Engineer: The target is a bacterial DUF4160 domain-containing protein.

Target sequence: MGKVRRGGYIIVWWAGDHEPRHVHVKTSSGRKLGRLDITAMQGLEGWLPDRKLIEVIQQLKTEGRL

Starting nanobody sequence: QVQLVESGGGSVQAGGSLRLSCVASGDTSSINVYGWFRQAPGKEREGVAALYILLGTTYYADSVKGRFTVSLDNAKNTVYLQMNSLKPEDTALYYCAATSGTASLKPKPEEYDYWGQGTQVTVSA

In silico complex, binder last:
Amino acid sequence: MGKVRRGGYIIVWWAGDHEPRHVHVKTSSGRKLGRLDITAMQGLEGWLPDRKLIEVIQQLKTEGRL
Amino acid sequence: QVQLVESGGGSVQAGGSLRLSCVASGDTSSINVYGWFRQAPGKEREGVAALYILLGTTYYADSVKGRFTVSLDNAKNTVYLQMNSLKPEDTALYYCAATSGTASLKPKPEEYDYWGQGTQVTVSA
């Protein structure tokens, strides 16, 4: 399990989770956004990430954590 | 602070075309999504189209798919709604809207921070 509090978001993921490869996202205030497909950069529940969330995901990929 | 100003509305016969323009000014680099909404008299405001800036993803309401196209000219900070094969039921006040935050793919008015004053489209039979 990975978990990060960054950029106003709480992001959680599990190794070997089901396709498509995704993370679970909440705001720091606790509002649940849902699952983010990190290849398509689009919410599986039909939502669109803002620029900060995309930056955080890219940082986590660069860090080797995603 | 973002300001949105619509133009291009008017009267047209059924089957005709119009192109709406929405000029954005202010802190436009922060915008994540542009949306087009419409409201007919006595009806609720409905999402017609949206453009997700970062990836170019578009949404269209079923009632307008294949007839309407949303696009952006970054150099002019202008969002367009090309409306073809217009029908009388497309008659409405059309609004441009924008948000800098996360948004639903299907536009919801409460998620949009900035709104224009609207431009009227009237389609006669």
């Amino acid at each position: 399990m990975g978990k990060v509090r960054r950029g106003g978001y709480i992001i959680v993921w599990w190794a070997g989770d089901h396709e498509p490869r995704h993370v679970h996202v909440k705001t720091s205030s606790g509002r649940k956004l849902g699952r983010l497909d990190i290849t398509a950069m689009q919410g599986l529940e039909g939502w669109l990430p803002d620029r900060k969330l995309i930056e955080v995901i890219q940082q986590l990929k660069t860090e080797g954590r995603l | 602070q973002v300001q949105l100003v619509e133009s291009g509305g008017g009267s047209v016969q059924a089957g005709g075309s119009l192109r709406l323009s929405c000029v954005a000014s202010g802190d436009t680099s922060s915008i994540n999504v542009y949306g087009w909404f419409r409201q007919a008299p006595g009806k609720e405001r409905e999402g017609v189209a949206a453009l997700y800036i970062l990836l170019g993803t578009t949404y269209y309401a079923d009632s307008v798919k294949g007839r309407f196209t949303v696009s952006l000219d970054n150099a002019k900070n202008t969002v367009y709604l090309q409306m073809n094969s217009l029908k009388p039921e497309d008659t409405a006040l059309y609004y441009c809207a924008a948000t800098s935050g996360t948004a639903s793919l299907k536009p919801k008015p409460e998620e949009y921070d900035y709104w224009g004053q609207g431009t009227q489209v009237t389609v006669s039979a």

Analyst: Every structure and outcome here comes from computed predictions, with nothing measured in a lab.

Engineer: Numbering the nanobody sequentially, the first trial is Leu54→Tyr in CDR2. How does it fare?

Analyst: It ranks worse. The binder's Leu54 rests against Ile54 on a target helix, a pairing of two aliphatic side chains. With tyrosine, the model cannot place the binder reliably. The larger ring and its hydroxyl may fit poorly there, but that is an inference. The starting sequence remains the working design.

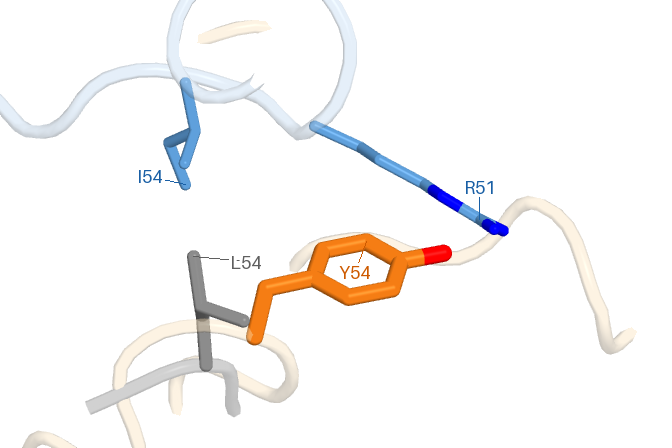
Leu54→Tyr near target Arg51 and Ile54, with the old side chain gray, the new one orange and target residues blue. Each close-up shows one of several predicted models, with close polar atoms joined by dashes; some don't hold up in repeat predictions, and the text doesn't count them.

Engineer: What about Ile31→Tyr, in CDR1?

Analyst: The ranking is about the same, so Ile31 stays. Isoleucine only grazes the target's Arg51, while tyrosine makes a backbone hydrogen bond to it. A main-chain bond needs no aromatic ring, and this one brings no evident benefit.

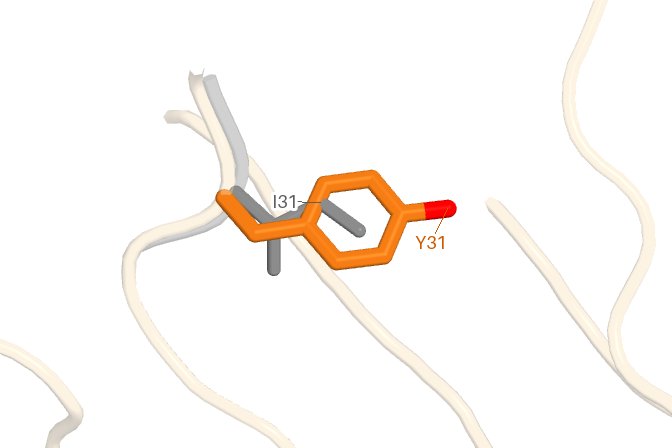
Ile31→Tyr, with no target residue near enough to draw.

Engineer: And Thr102→Val, in CDR3?

Analyst: That ranks better and joins the working design. Threonine lies against the target's loop residues Pro49 and Asp50. Valine keeps both and also reaches target Leu33 and Trp47. The two side chains have nearly the same shape, with a methyl in place of the hydroxyl, so the gain probably comes from presenting a nonpolar surface to a largely hydrophobic patch.

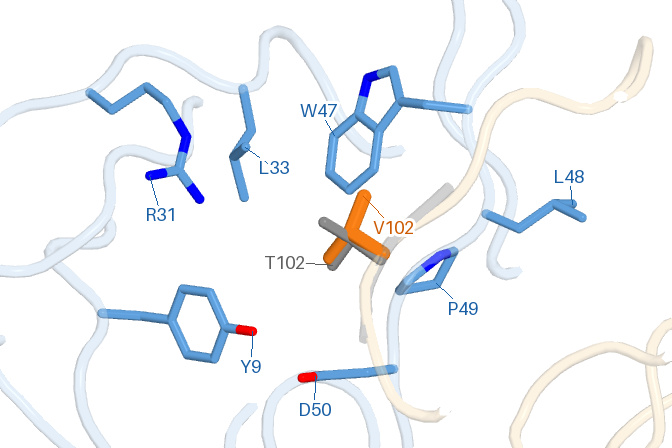
Thr102→Val among target residues including Leu33, Trp47, Pro49 and Asp50.

Engineer: What does Ala103→Val do, one position along?

Analyst: It also ranks better and is carried forward. Ala103 forms a hydrogen bond with the target's Leu48, main chain to main chain. Valine preserves it and adds side-chain contact with the same leucine, which plausibly steadies the pairing. Elsewhere, binder Leu54, Leu55 and Leu105 gain contact with target Arg51, Met41 and Gly46 respectively, while binder Asn32 loses touch with target Asp50.

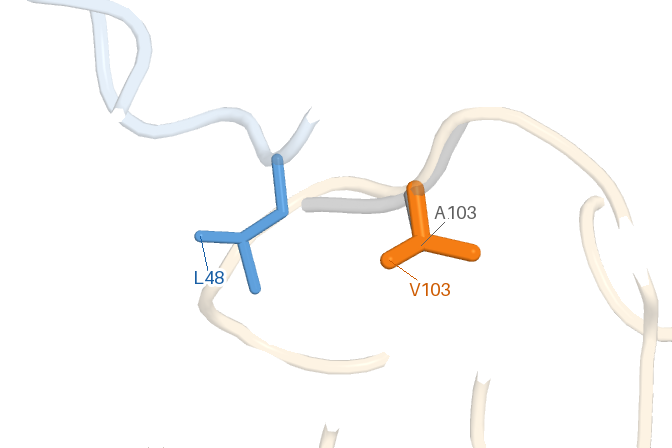
Ala103→Val beside target Leu48.

Engineer: How does Leu55→Ile/Val102→Leu compare, changing CDR2 and CDR3 together?

Analyst: Far worse, and neither replacement is kept. Binder position 55 shifts from the target's Met41 to its Leu48. At 102, leucine still meets target Leu33, Pro49 and Asp50 but loses Trp47. Both replacements are hydrophobic and both move a branch point, so shape is the likely issue, though either could be responsible.

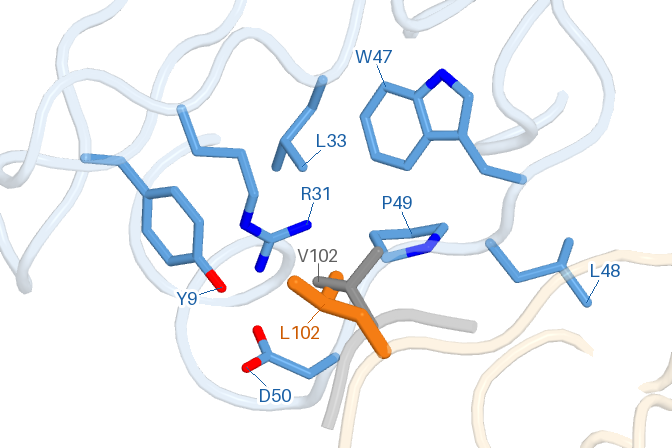
Val102→Leu with target residues including Leu33, Trp47, Pro49 and Asp50.

Engineer: Next is Tyr52→Phe/Val102→Ile, in the same two loops.

Analyst: This pair ranks far worse, leaving the working design unchanged. Tyr52 leans on the target's Leu48 and Pro49 and hydrogen-bonds to the Pro49 backbone. Phenylalanine retains only the Leu48 contact. Ile102 keeps valine's partners and adds target Tyr9, yet binder Val103 and Leu105 lose their packing against Leu48, and Leu105 also its packing against target Gly46. The longer side chain may nudge CDR3 out of place, but the effects of the two replacements cannot be separated.

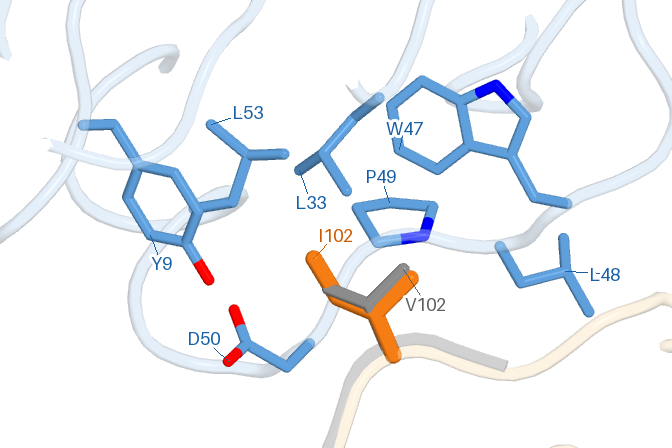
Val102→Ile with target residues including Tyr9, Leu33, Trp47, Pro49 and Asp50.

Engineer: Back in CDR1, what happens with Ile31→Leu?

Analyst: It ranks about level with the working design and is not adopted. Leu31 turns a glancing contact with the target's Arg51 into a backbone hydrogen bond, while binder Ser29 loses its own backbone bond to that arginine. One may simply offset the other.

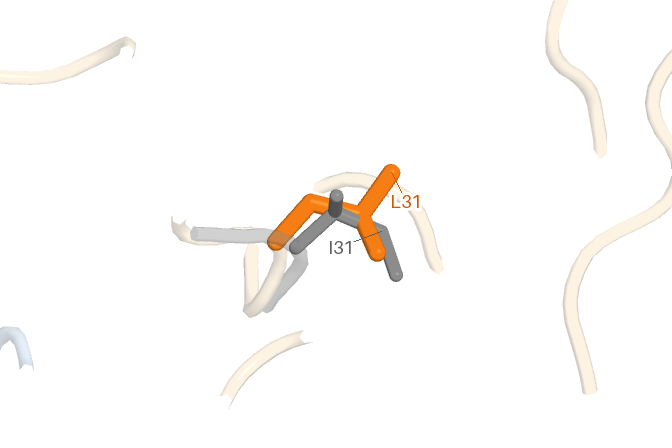
Ile31→Leu, with no target residue within drawing distance.

Engineer: And the combination Ile31→Leu/Tyr52→Leu?

Analyst: It ranks better, and both enter the working design. Leu31 again has the backbone bond to target Arg51. Leu52 gives up tyrosine's contact and hydrogen bond with target Pro49, stays against Leu48 and gains the target's Ile54. Binder Leu55 now reaches that isoleucine too, and binder Asn32 returns to target Asp50, although binder Leu54 leaves Arg51.

Since Ile31→Leu alone changes little, Leu52 is the likely source of the gain, at least alongside Leu31. A smaller aliphatic side chain seems to let CDR2 settle against the helix. The tyrosine's hydrogen bond is evidently dispensable, so its loss is a doubtful explanation for the previous result with phenylalanine.

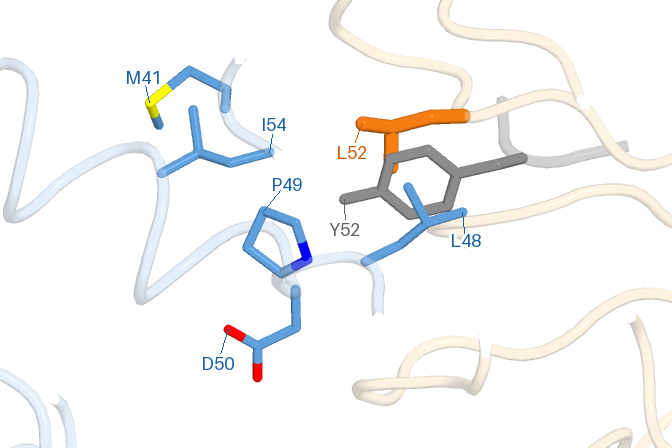
Tyr52→Leu with target Met41, Leu48, Pro49, Asp50 and Ile54.

Engineer: What comes of Leu54→Tyr/Val102→Ala?

Analyst: The design ranks far worse, so both are dropped. In the working design, Leu54 touches the target's Ile54, and Val102 covers target Trp47, Pro49 and Asp50. With the replacements, no dependable binding arrangement emerges. Alanine would offer that patch less nonpolar surface, but Tyr54 already ranks worse by itself, so alanine's share is unknown.

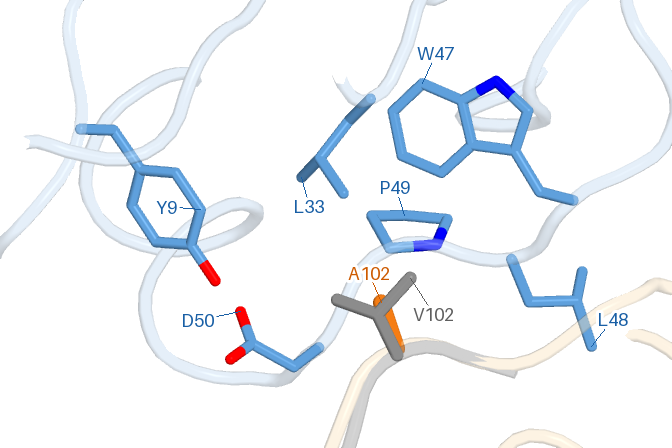
Val102→Ala with target residues including Leu33, Trp47, Pro49 and Asp50.

Engineer: How about Leu31→Lys?

Analyst: Lysine ranks far worse, and Leu31 stays. Both make the backbone hydrogen bond to the target's Arg51, so the contacts do not explain the drop. A positive charge near the arginine could be unfavorable, which would fit the tolerance for uncharged isoleucine, leucine and tyrosine here.

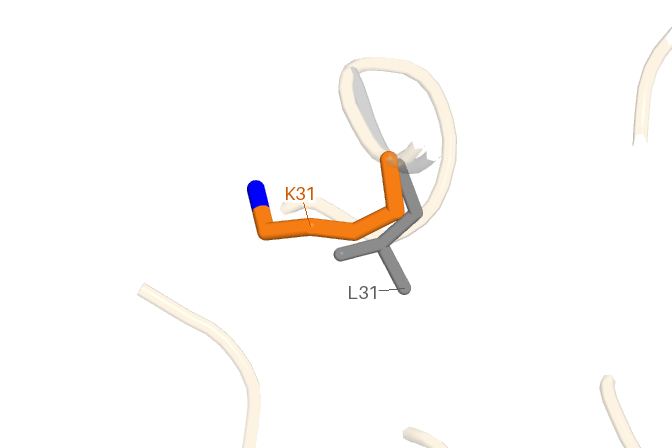
Leu31→Lys, with no target residue close enough to appear.

Engineer: Where does Gly101→Tyr, in CDR3, end up?

Analyst: It ranks far worse and is set aside. Gly101 just brushes the target's Asp50, and with tyrosine the modelled complex becomes uncertain. Glycine takes little room and allows backbone angles that other residues resist. Either property could matter for positioning the neighboring Val102 and Val103.

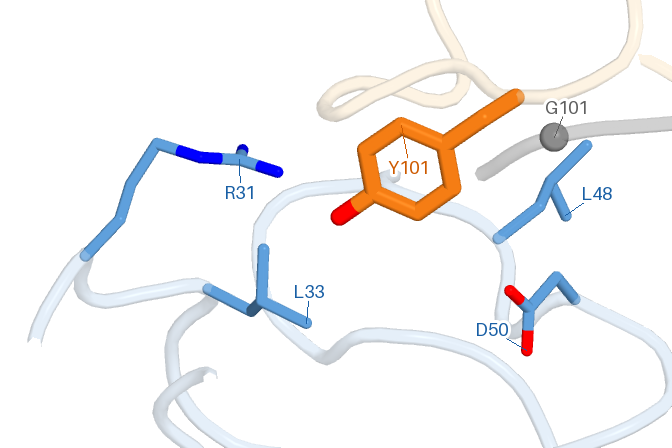
Gly101→Tyr near target Arg31, Leu33, Leu48 and Asp50.

Engineer: And Ser29→Ile, in CDR1?

Analyst: The ranking is far worse, so serine remains. Both residues have only marginal contact with the target's Arg51, which leaves the result unexplained. A bulky, branched side chain might alter the loop's shape or sit exposed to water.

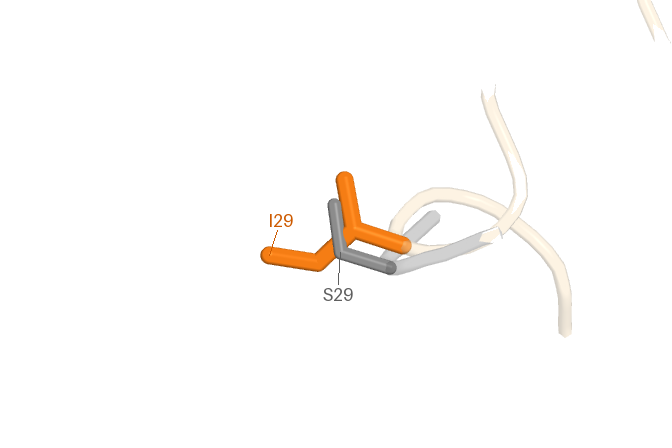
Ser29→Ile, with no target residue near enough to show.

Engineer: What does Pro109→Ala do, later in CDR3?

Analyst: It ranks essentially the same, and the working design keeps proline. Neither residue has a persistent contact with the target. The proline ring's restraint on the backbone seems to matter little to the predicted interface.

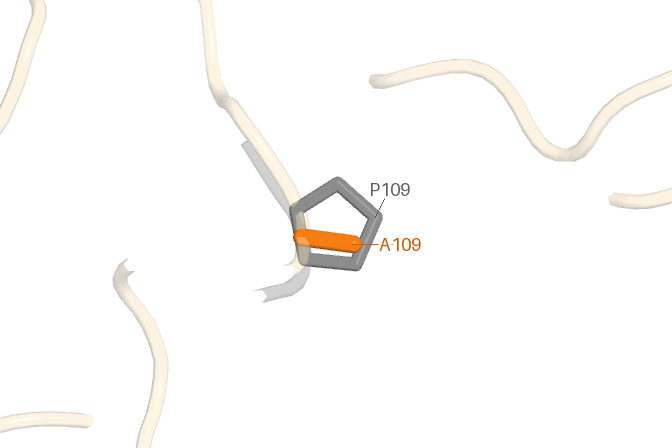
Pro109→Ala, with no target residue in drawing range.

Engineer: How does Leu55→Ile/Thr57→Ile do, both in CDR2?

Analyst: It ranks worse and is not carried forward. Ile55 meets the target's Met41 and Ile54, just as leucine does. Thr57 skims target Ala40, Gln42 and Leu48, whereas Ile57 sits firmly against Met41 and Gln42. That added contact gives no clear reason for a decline. Both trials containing Ile55 rank worse, which casts suspicion on it, but neither tests it alone.

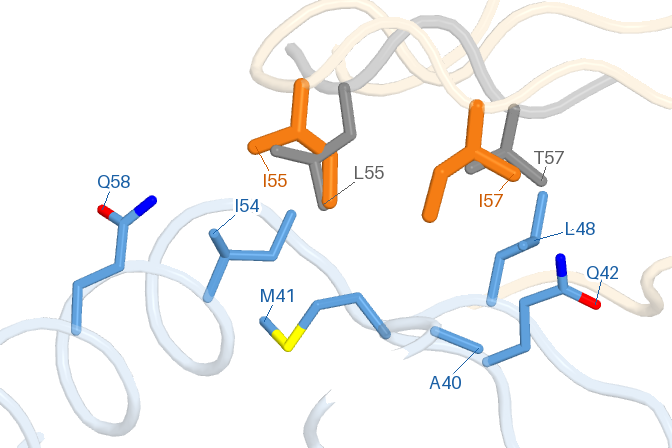
Leu55→Ile/Thr57→Ile with target residues including Ala40, Met41, Gln42, Leu48 and Ile54.

Engineer: What about Ser30→Arg/Leu105→Glu, in CDR1 and CDR3?

Analyst: Together they rank far worse, and neither stays. Ser30 lies at the fringe of the target's Arg51. Leu105 shares a main-chain hydrogen bond with target Gly46 and nestles against Gly46 and Leu48. After the change, the model finds no convincing placement. Arginine might repel Arg51, and glutamate would put a charge against a nonpolar surface, so either or both could be at fault.

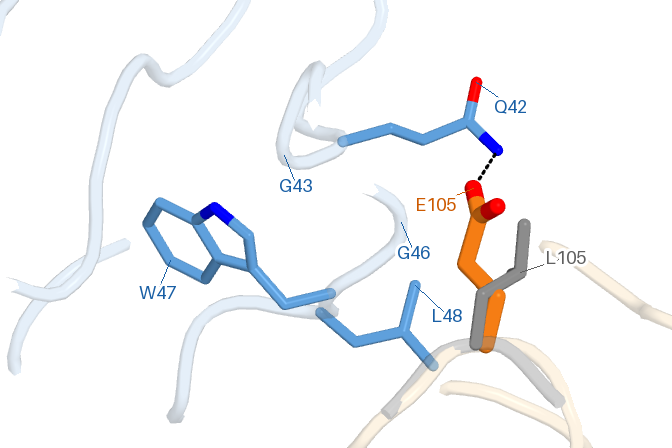
Leu105→Glu with target Gln42, Gly43, Gly46, Trp47 and Leu48.

Engineer: And Leu52→Glu/Leu54→Phe, in CDR2?

Analyst: These rank far worse, so both leucines remain. Leu52 contacts the target's Leu48 and Ile54, and binder Leu54 leans on the same isoleucine. The variant has no trustworthy docked structure. Burying a carboxylate there is likely costly, and phenylalanine may be too bulky at 54, as tyrosine seems to be, though their contributions are not separated.

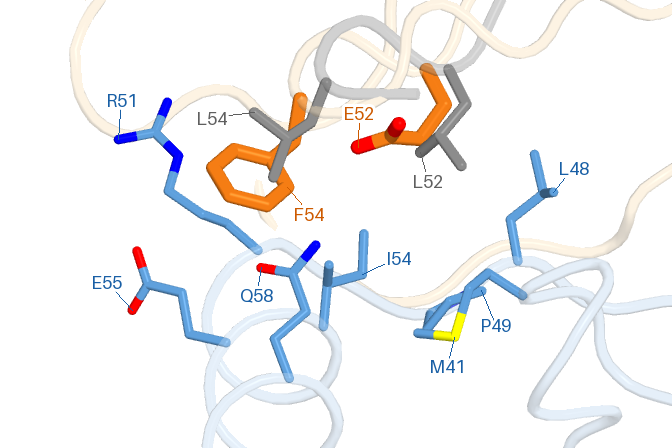
Leu52→Glu/Leu54→Phe with target residues including Met41, Leu48, Pro49, Arg51 and Ile54.

Engineer: What happens with Asn32→Trp, in CDR1?

Analyst: It ranks far worse, and asparagine is retained. Asn32 hydrogen-bonds to the backbone of the target's Pro49 and lies against Asp50. With tryptophan, the binder's position is no longer well defined. A small amide suits an exposed stretch of backbone, and the large indole probably cannot reproduce that fit.

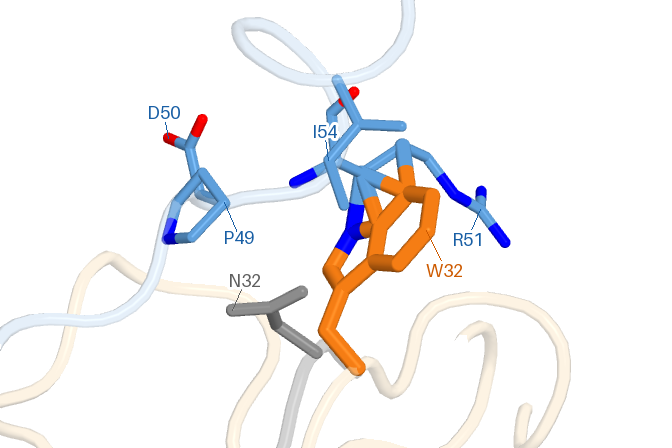
Asn32→Trp beside target Pro49, Asp50, Arg51 and Ile54.

Engineer: Which design is best overall?

Analyst: The one carrying Ile31→Leu/Tyr52→Leu/Thr102→Val/Ala103→Val. It ranks far better than the start, and its predicted interface is moderately confident.

Final sequence: QVQLVESGGGSVQAGGSLRLSCVASGDTSSLNVYGWFRQAPGKEREGVAALLILLGTTYYADSVKGRFTVSLDNAKNTVYLQMNSLKPEDTALYYCAATSGVVSLKPKPEEYDYWGQGTQVTVSA

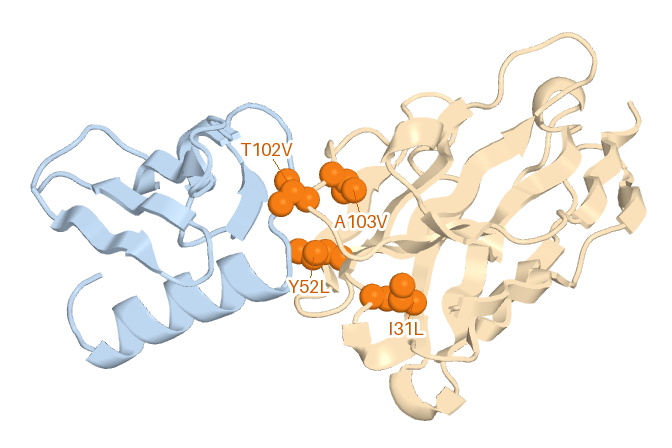
The final complex, with the target pale blue, the binder pale orange and the side chains that differ from the start as orange spheres.

Engineer: So what does this target want from a binder?

Analyst: The predictions favor compact hydrophobic side chains around the target's Gly46 to Asp50 loop and nearby Ile54. In CDR3, that means Val102 against target Trp47, Pro49 and Asp50, with Val103 and Leu105 combining main-chain hydrogen bonds and close packing at Leu48 and Gly46. In CDR2, they favor leucines at 52, 54 and 55, which together cover target Met41, Leu48 and Ile54. In CDR1, they favor the small polar Asn32 at the Pro49 backbone and an uncharged residue at 31, near Arg51.

They argue against tyrosine at binder positions 54 and 101, tryptophan at 32, lysine at 31 and isoleucine at 29. Glutamate at 52 or 105, arginine at 30, phenylalanine at 52 or 54, isoleucine at 55 or 57, and alanine, leucine or isoleucine at 102 also look unfavorable, though that evidence comes only from paired replacements.